# Minibinder design against a Bacteroidota DUF3127 domain-containing protein

Target, a DUF3127 domain-containing protein from Bacteroidota: MSFEVKGKLIFIGEVQTGQGRNGEWRKREFVIETQDTYPKQICFLLWNDKVELLDSCELNDIVQVRFQLASREYNGRWYTDATAYALQRRSMQEQDYVPATEQDDFPAGAAFTDDSEEELPF

Starting binder: SNFMDSFIGQLYAMEDELGITDPKTVAQFDRMMDRLKAAAKTSEDTEEDEARFLAMYQKIANFLQAKAAQ

Predicted structure:
């Protein structure tokens, strides 16, 4: 059984790479914030070709994430991985026609606004 | 299924990040990975097939972590 959750992209991580015996691997983290009464922040991992799913996404996009959960045990501790394998952008491109500027989705548009991350948390 | 390739990729990355190079361990891992990949290839995406795949994934992940601790 796969899981789905919707939320706002609040963090897009850098692609990390390595060289294994089976070739190069890639991983990438991202975080969404759910948009219900009690918002939650959820971190996901993307692997290999799936890291590219974020190439067409921007911060503050609303996305639907398809993922699976699996846990591993090590030294009496359990570690849970939330592994995403599909992303669907839901904000503007499916209903609100992008203001007629470009034929395809582009990550940097006129609606791209400065993030006010520079501020104090409290 | 859609998620299985991602978990297969994760296991290869875990092997690399954990620094597993012992030839006996590598051979055991490769045999388990072959079985996991075969299960993914023959999966009909039923809940039973997905559960079986994930159970195999968990055993392989636990094997890697146990070997890394030795």
């Amino acid at each position: 059984m796969s899981f789905e959750v919707k939320g706002k992209l609040i963090f897009i991580g850098e692609v990390q790479t390595g060289q294994g015996r089976n070739g190069e691997w890639r991983k990438r983290e991202f975080v969404i914030e759910t948009q219900d009464t009690y918002p939650k922040q959820i971190c996901f991992l993307l692997w290999n070709d799936k890291v590219e799913l974020l190439d067409s996404c921007e911060l503050n996009d609303i996305v639907q994430v398809r993922f699976q959960l699996a846990s591993r045990e090590y030294n009496g501790r359990w570690y849970t991985d939330a592994t995403a394998y599909a992303l669907q952008r839901r904000s503007m491109q499916e209903q609100d026609y992008v203001p007629a500027t470009e034929q395809d989705d582009f990550p940097a548009g006129a609606a791209f606004t400065d993030d006010s991350e520079e501020e104090l948390p409290f | 299924s859609n998620f299985m390739d991602s978990f297969i990729g994760q296991l290869y990355a875990m092997e690399d990040e954990l620094g597993i190079t012992d030839p006996k361990t590598v051979a055991q891992f490769d045999r388990m990975m072959d079985r996991l990949k075969a299960a993914a290839k023959t999966s009909e995406d039923t809940e039973e097939d997905e559960a079986r795949f994930l159970a195999m994934y968990q055993k392989i992940a636990n094997f890697l972590q146990a070997k890394a601790a030795q």

Every structure and binding outcome described here was computed rather than measured.

## The binder's N-terminus and outer helices

The first candidate, S1N, ranked level with the starting design. Neither serine nor asparagine made lasting contact with the target from this terminal loop, and the starting sequence remained the working design.

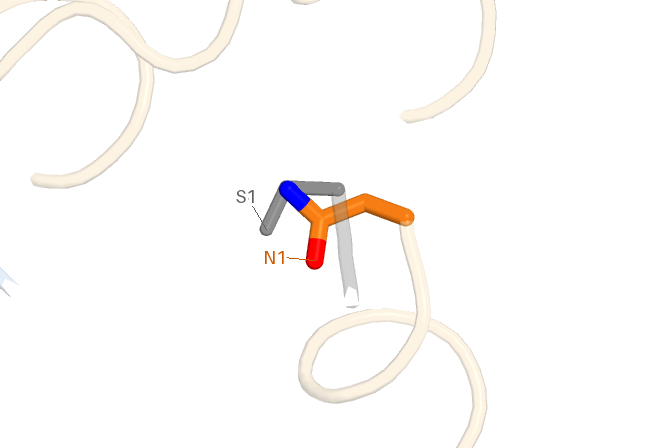
Binder change S1N, with no target residue near enough to draw; close-ups show old side chains in gray, new ones in orange and target residues in blue. The close-ups each come from a single predicted structure, whose polar contacts are dashed; a bond that most other predictions lack is treated as absent in the text.

S6P/E15D was predicted to bind far worse. Binder S6 had only grazed the target around W47 and Y85, while E15 had formed a salt bridge with target R21. The candidate had no reliable placement. Proline may have disrupted helix 1, or the shorter aspartate may have fallen short of the arginine.

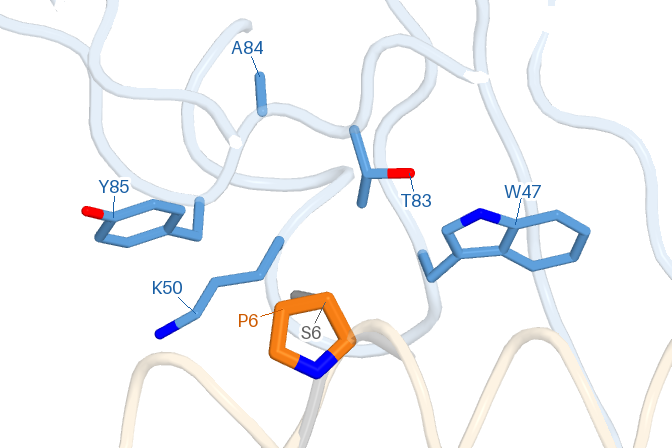
S6P overlaid on the earlier pose, with target W47, K50, T83, A84 and Y85.

G9D/E47H left predicted binding about the same and was not kept. In helix 1, the new D9 hydrogen-bonded to target N48, and Q10 gained a hydrogen bond to target W47. In helix 3, H47 settled against target M1. However, the aspartate lay near the like-charged target D49, which may have offset these gains.

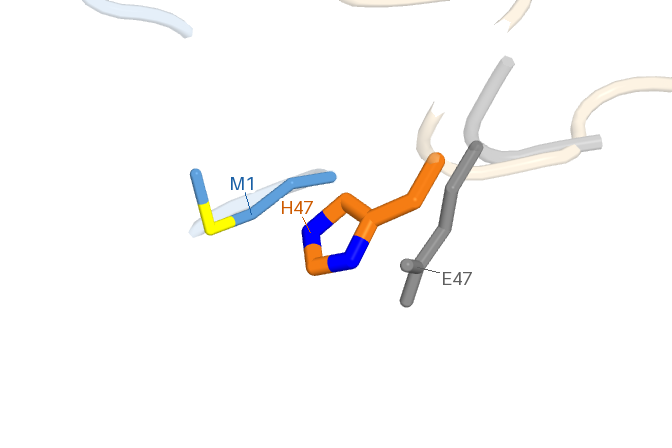
E47H beside target M1.

With F3Y/Y12F, the modelled interaction hardly changed, and neither change was retained. Binder position 3 still lay against target Q68 and Y85, and position 12 against target N22. Both helix 1 sites kept a ring, so the hydroxyl seemed to matter little.

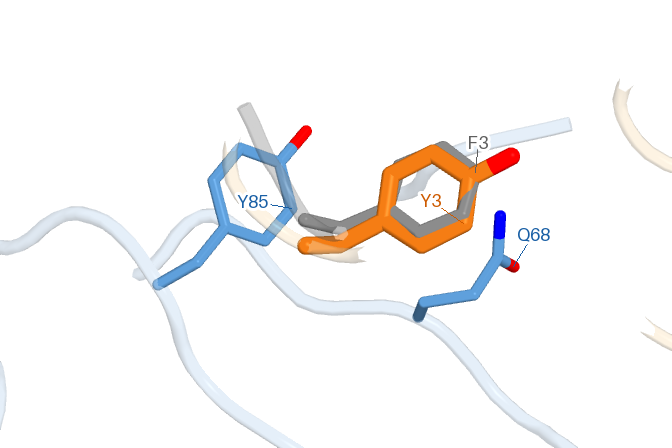
F3Y with target Q68 and Y85.

A13G/E50I was a poorer predicted binder. Binder A13 had nestled against target W25 and W47, and E50 had hydrogen-bonded to the backbone of target M1. The candidate's position was uncertain, but glycine removes a methyl group and favors helices less, while isoleucine's side chain cannot hydrogen-bond. Either could have been responsible.

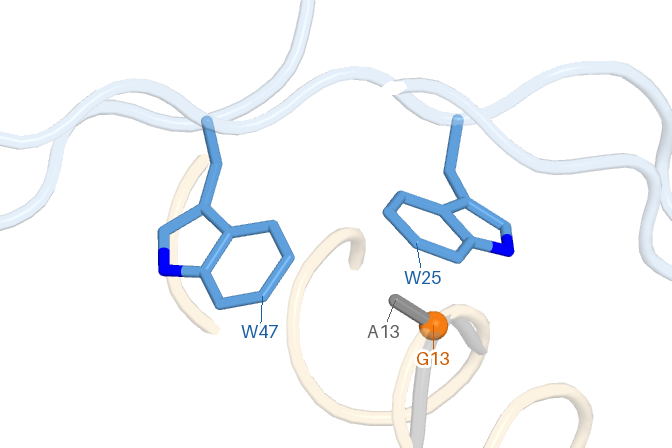
A13G overlaid on the earlier pose, with target W25 and W47.

## The strand surface at target Q68, A70 and Y85

F3N/Q58R ranked far lower. Binder F3 had covered target Q68 and Y85, whereas Q58, in helix 3, had only brushed target A70 and S71. No dependable complex emerged. Trading a broad ring for a small amide was a plausible cause, although the added arginine could also have contributed.

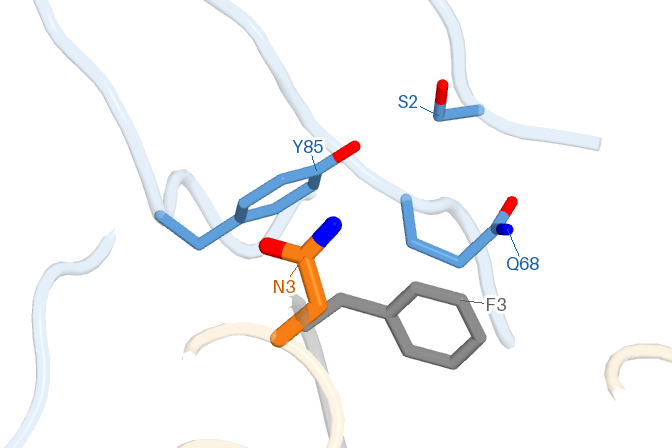
F3N overlaid on the earlier pose, with target S2, Q68 and Y85.

The modelled interaction became much weaker with D30E/Y57E. Binder D30, in helix 2, had paired with target R21, and Y57, in helix 3, had rested on target A70. The new arrangement could not be resolved. The longer acid may have misaligned the salt bridge, or a charge may have been a poor substitute for a ring beside alanine's methyl group.

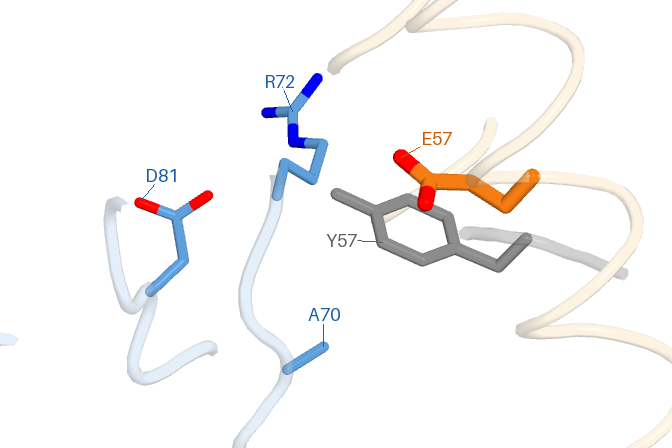
Y57E with target A70, R72 and D81.

F3D alone was predicted to diminish binding sharply. It removed the binder's ring from target Q68 and Y85 and left no trustworthy pose. Together with the tolerated tyrosine and the poorly ranked asparagine candidate, this suggested that the site needed a broad, largely nonpolar side chain.

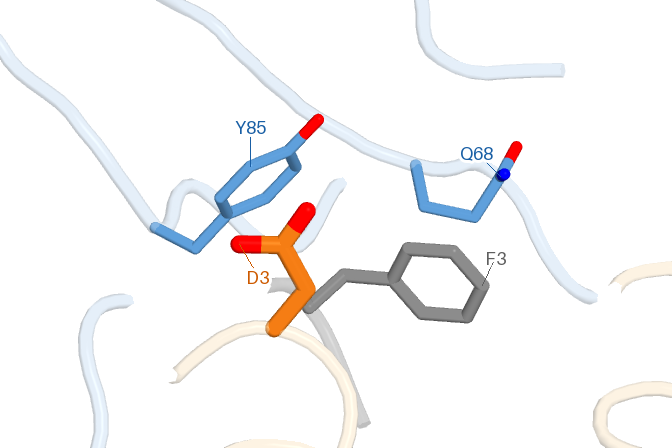
F3D overlaid on the earlier pose, with target Q68 and Y85.

## The target's R21 loop, tryptophans and Y74

G9A/V26F was predicted to bind better and became the working design. Binder A9 lay against target W47 and N48, where glycine had only skimmed N48. In helix 2, F26 took over valine's contact with target R21. Alanine may have steadied helix 1, and an aromatic face suits arginine, but the two effects were not separated.

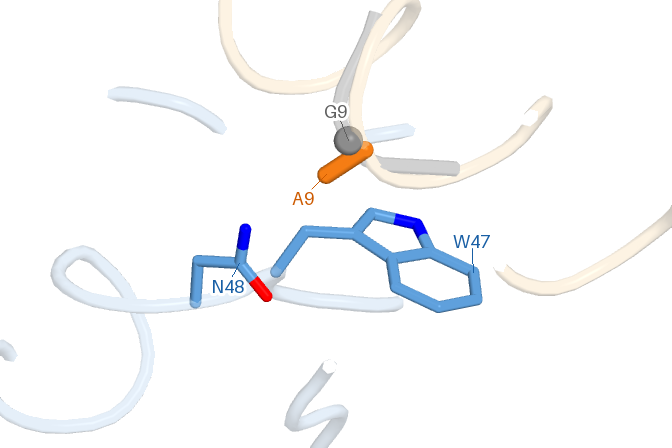
G9A with target W47 and N48.

E17D/D30E was a much poorer predicted binder, with no well-defined pose. Binder E17 had leaned on target W25 and formed a salt bridge with target K27, while D30 had paired with target R21. Both charges were preserved, which suggested that side-chain length mattered. D30E had now appeared in two low-ranking candidates, but never alone.

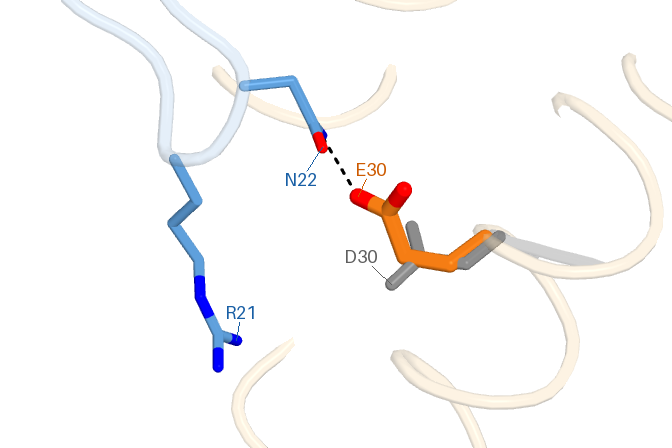
D30E with target R21 and N22.

Q10K/Q65V made no clear difference to the ranking and was set aside. Binder Q10, in helix 1, had touched target W47 and hydrogen-bonded to target D81. Lysine kept the W47 contact, formed a salt bridge with D81 and hydrogen-bonded to target T83. In helix 3, V65 preserved the contact with target Y74, while binder A9 lost touch with W47. The cost of partly burying a charge may have cancelled the salt bridge's benefit.

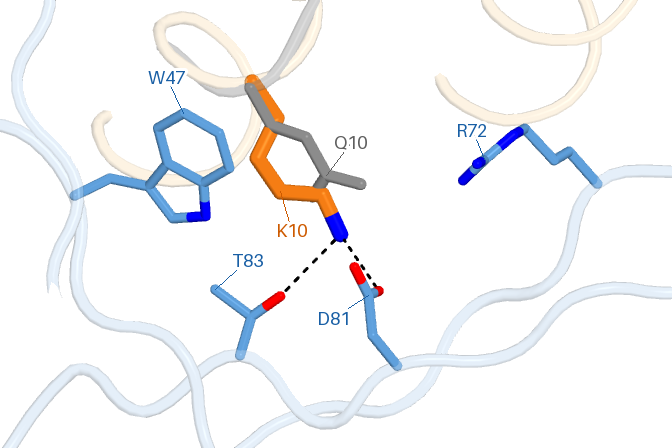
Q10K among target W47, R72, D81 and T83.

The modelled interaction grew stronger with L54M/Q65H, and both helix 3 changes were carried forward. Binder H65 reached target R72 as well as Y74, and binder A68 also met Y74. Meanwhile, M54 gave up leucine's contact with target Q68 and only grazed target A70. Binder F7, A9 and E50 lost their contacts with target A70, W47 and M1, respectively. A better fit around Y74 may have outweighed these losses, though neither change was isolated.

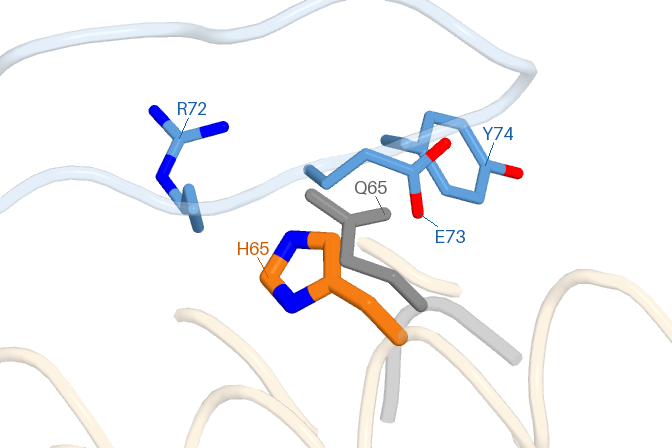
Q65H with target R72, E73 and Y74.

A13L/L18W ranked far below the working design and could not be placed reliably. Binder A13 had fitted against target W25 and W47, while L18, farther along helix 1, had made no consistent contact. Leucine may have crowded the two rings, although the bulky new tryptophan could also have interfered.

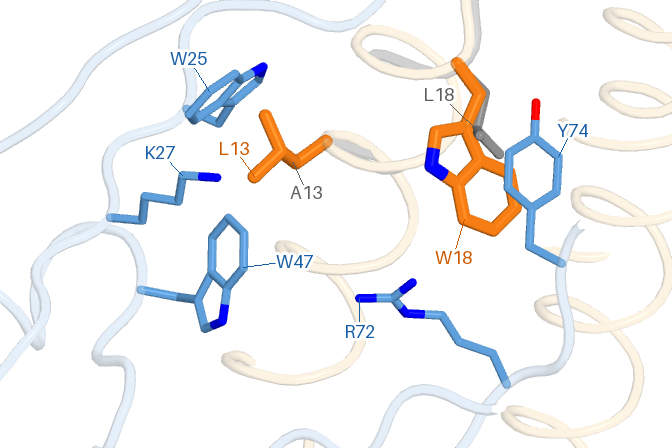
A13L/L18W overlaid on the earlier pose, with target W25, K27, W47, R72 and Y74.

## The target's D81 and R72 region and neighboring rings

Q10R/A69G was predicted to bind worse. In the working design, binder Q10 touched target W47 and now hydrogen-bonded to target T83. Arginine kept W47 and paired with target D81, but brought its positive charge close to target R72. The binder shifted, its A68 lost contact with target Y74, and G69 only skimmed that ring. Charge repulsion or a glycine-loosened end of helix 3 could have explained the decline.

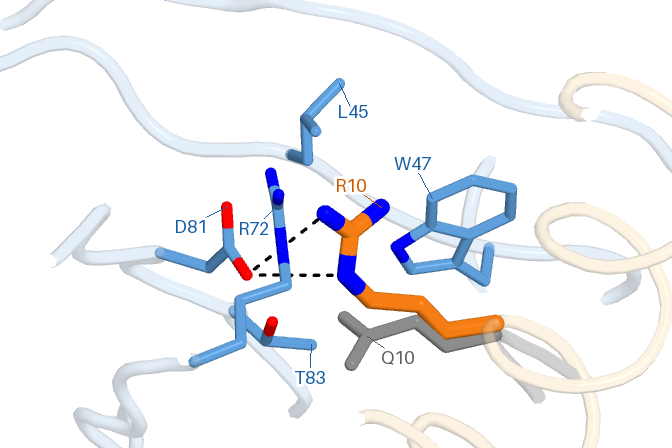
Q10R among target L45, W47, R72, D81 and T83.

M14F/Q28E ranked higher and became the new working design. Binder M14, in helix 1, had by then only brushed target R72, whereas phenylalanine sat against it, plausibly through the attraction between a ring and a cation. Position 28, in helix 2, made no lasting target contact before or after. F14 was therefore the likelier contributor, but was not tested alone.

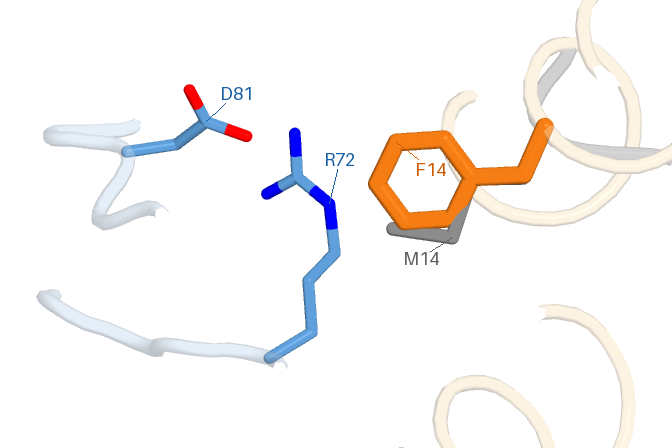
M14F with target R72 and D81.

A13T/A68E was predicted to diminish binding greatly, and its pose was unclear. The binder's two alanines had met target aromatic rings: A13 at W25 and W47, and A68 at Y74. Branched threonine or charged glutamate may have fitted these close contacts poorly. Every replacement of A13 had ranked lower, though always alongside another change.

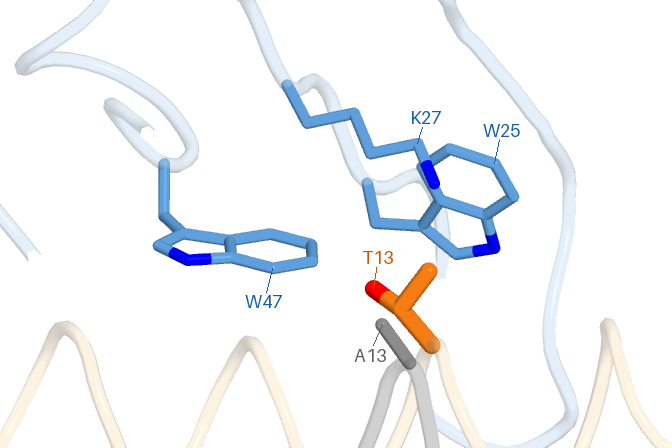
A13T overlaid on the earlier pose, with target W25, K27 and W47.

Q10M by itself was predicted to boost binding and was kept. Methionine gave up the hydrogen bond to target T83 but lay across target W47, D81 and T83, while binder Y57 lost contact with target A70. Since the lysine and arginine candidates had brought no gain, flexible, uncharged bulk seemed to suit this site better than a salt bridge.

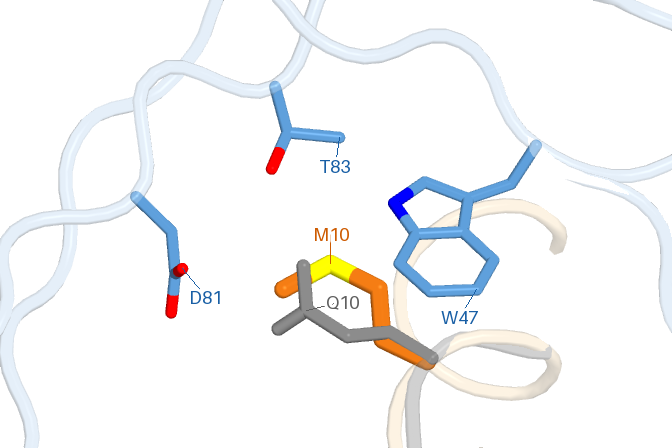
Q10M with target W47, D81 and T83.

## What the target wants from a binder

The best design carried G9A/Q10M/M14F/V26F/Q28E/L54M/Q65H. It ranked far higher than the start and had a confidently predicted interface.

Final binder: SNFMDSFIAMLYAFEDELGITDPKTFAEFDRMMDRLKAAAKTSEDTEEDEARFMAMYQKIANFLHAKAAQ

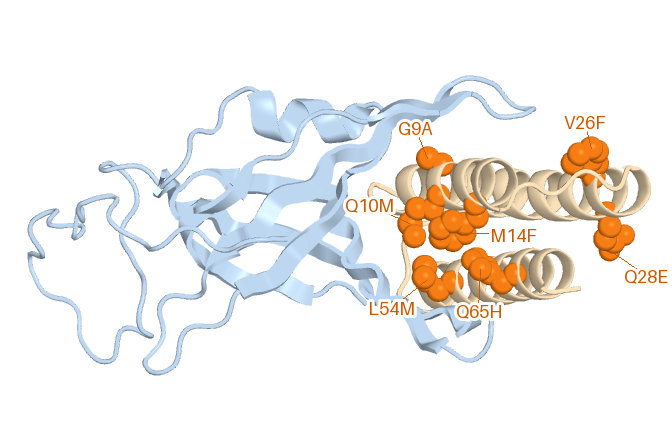
The final complex, with the target in pale blue, the binder in pale orange and side chains that differ from the start as orange spheres.

The predictions favor a largely nonpolar face on binder helix 1. The clearest evidence, from single changes, supports a ring at position 3 against target Q68 and Y85, and methionine at position 10 across target W47, D81 and T83. Binder F7 adds contact with target Q68 and T83. Paired changes suggest alanine at binder position 9, beside target N48, and at 13, against target W25 and W47.

The target's arginines appear to welcome rings: binder F26 at R21, and binder F14 and H65 at R72. Binder H65, L18, A68 and A69 gather around target Y74. The models also retain salt bridges from binder E15 and D30 to target R21 and from binder E17 to target K27, plus hydrogen bonds from binder D16 to target W25 and binder Q58 to the target S71 backbone.

The predictions argue against small polar residues at binder position 3. More tentatively, they disfavor resizing A13 or the salt-bridging acids, putting proline or glycine into the helices, and introducing charge at binder positions 57 and 68 or arginine at 10, close to target R72.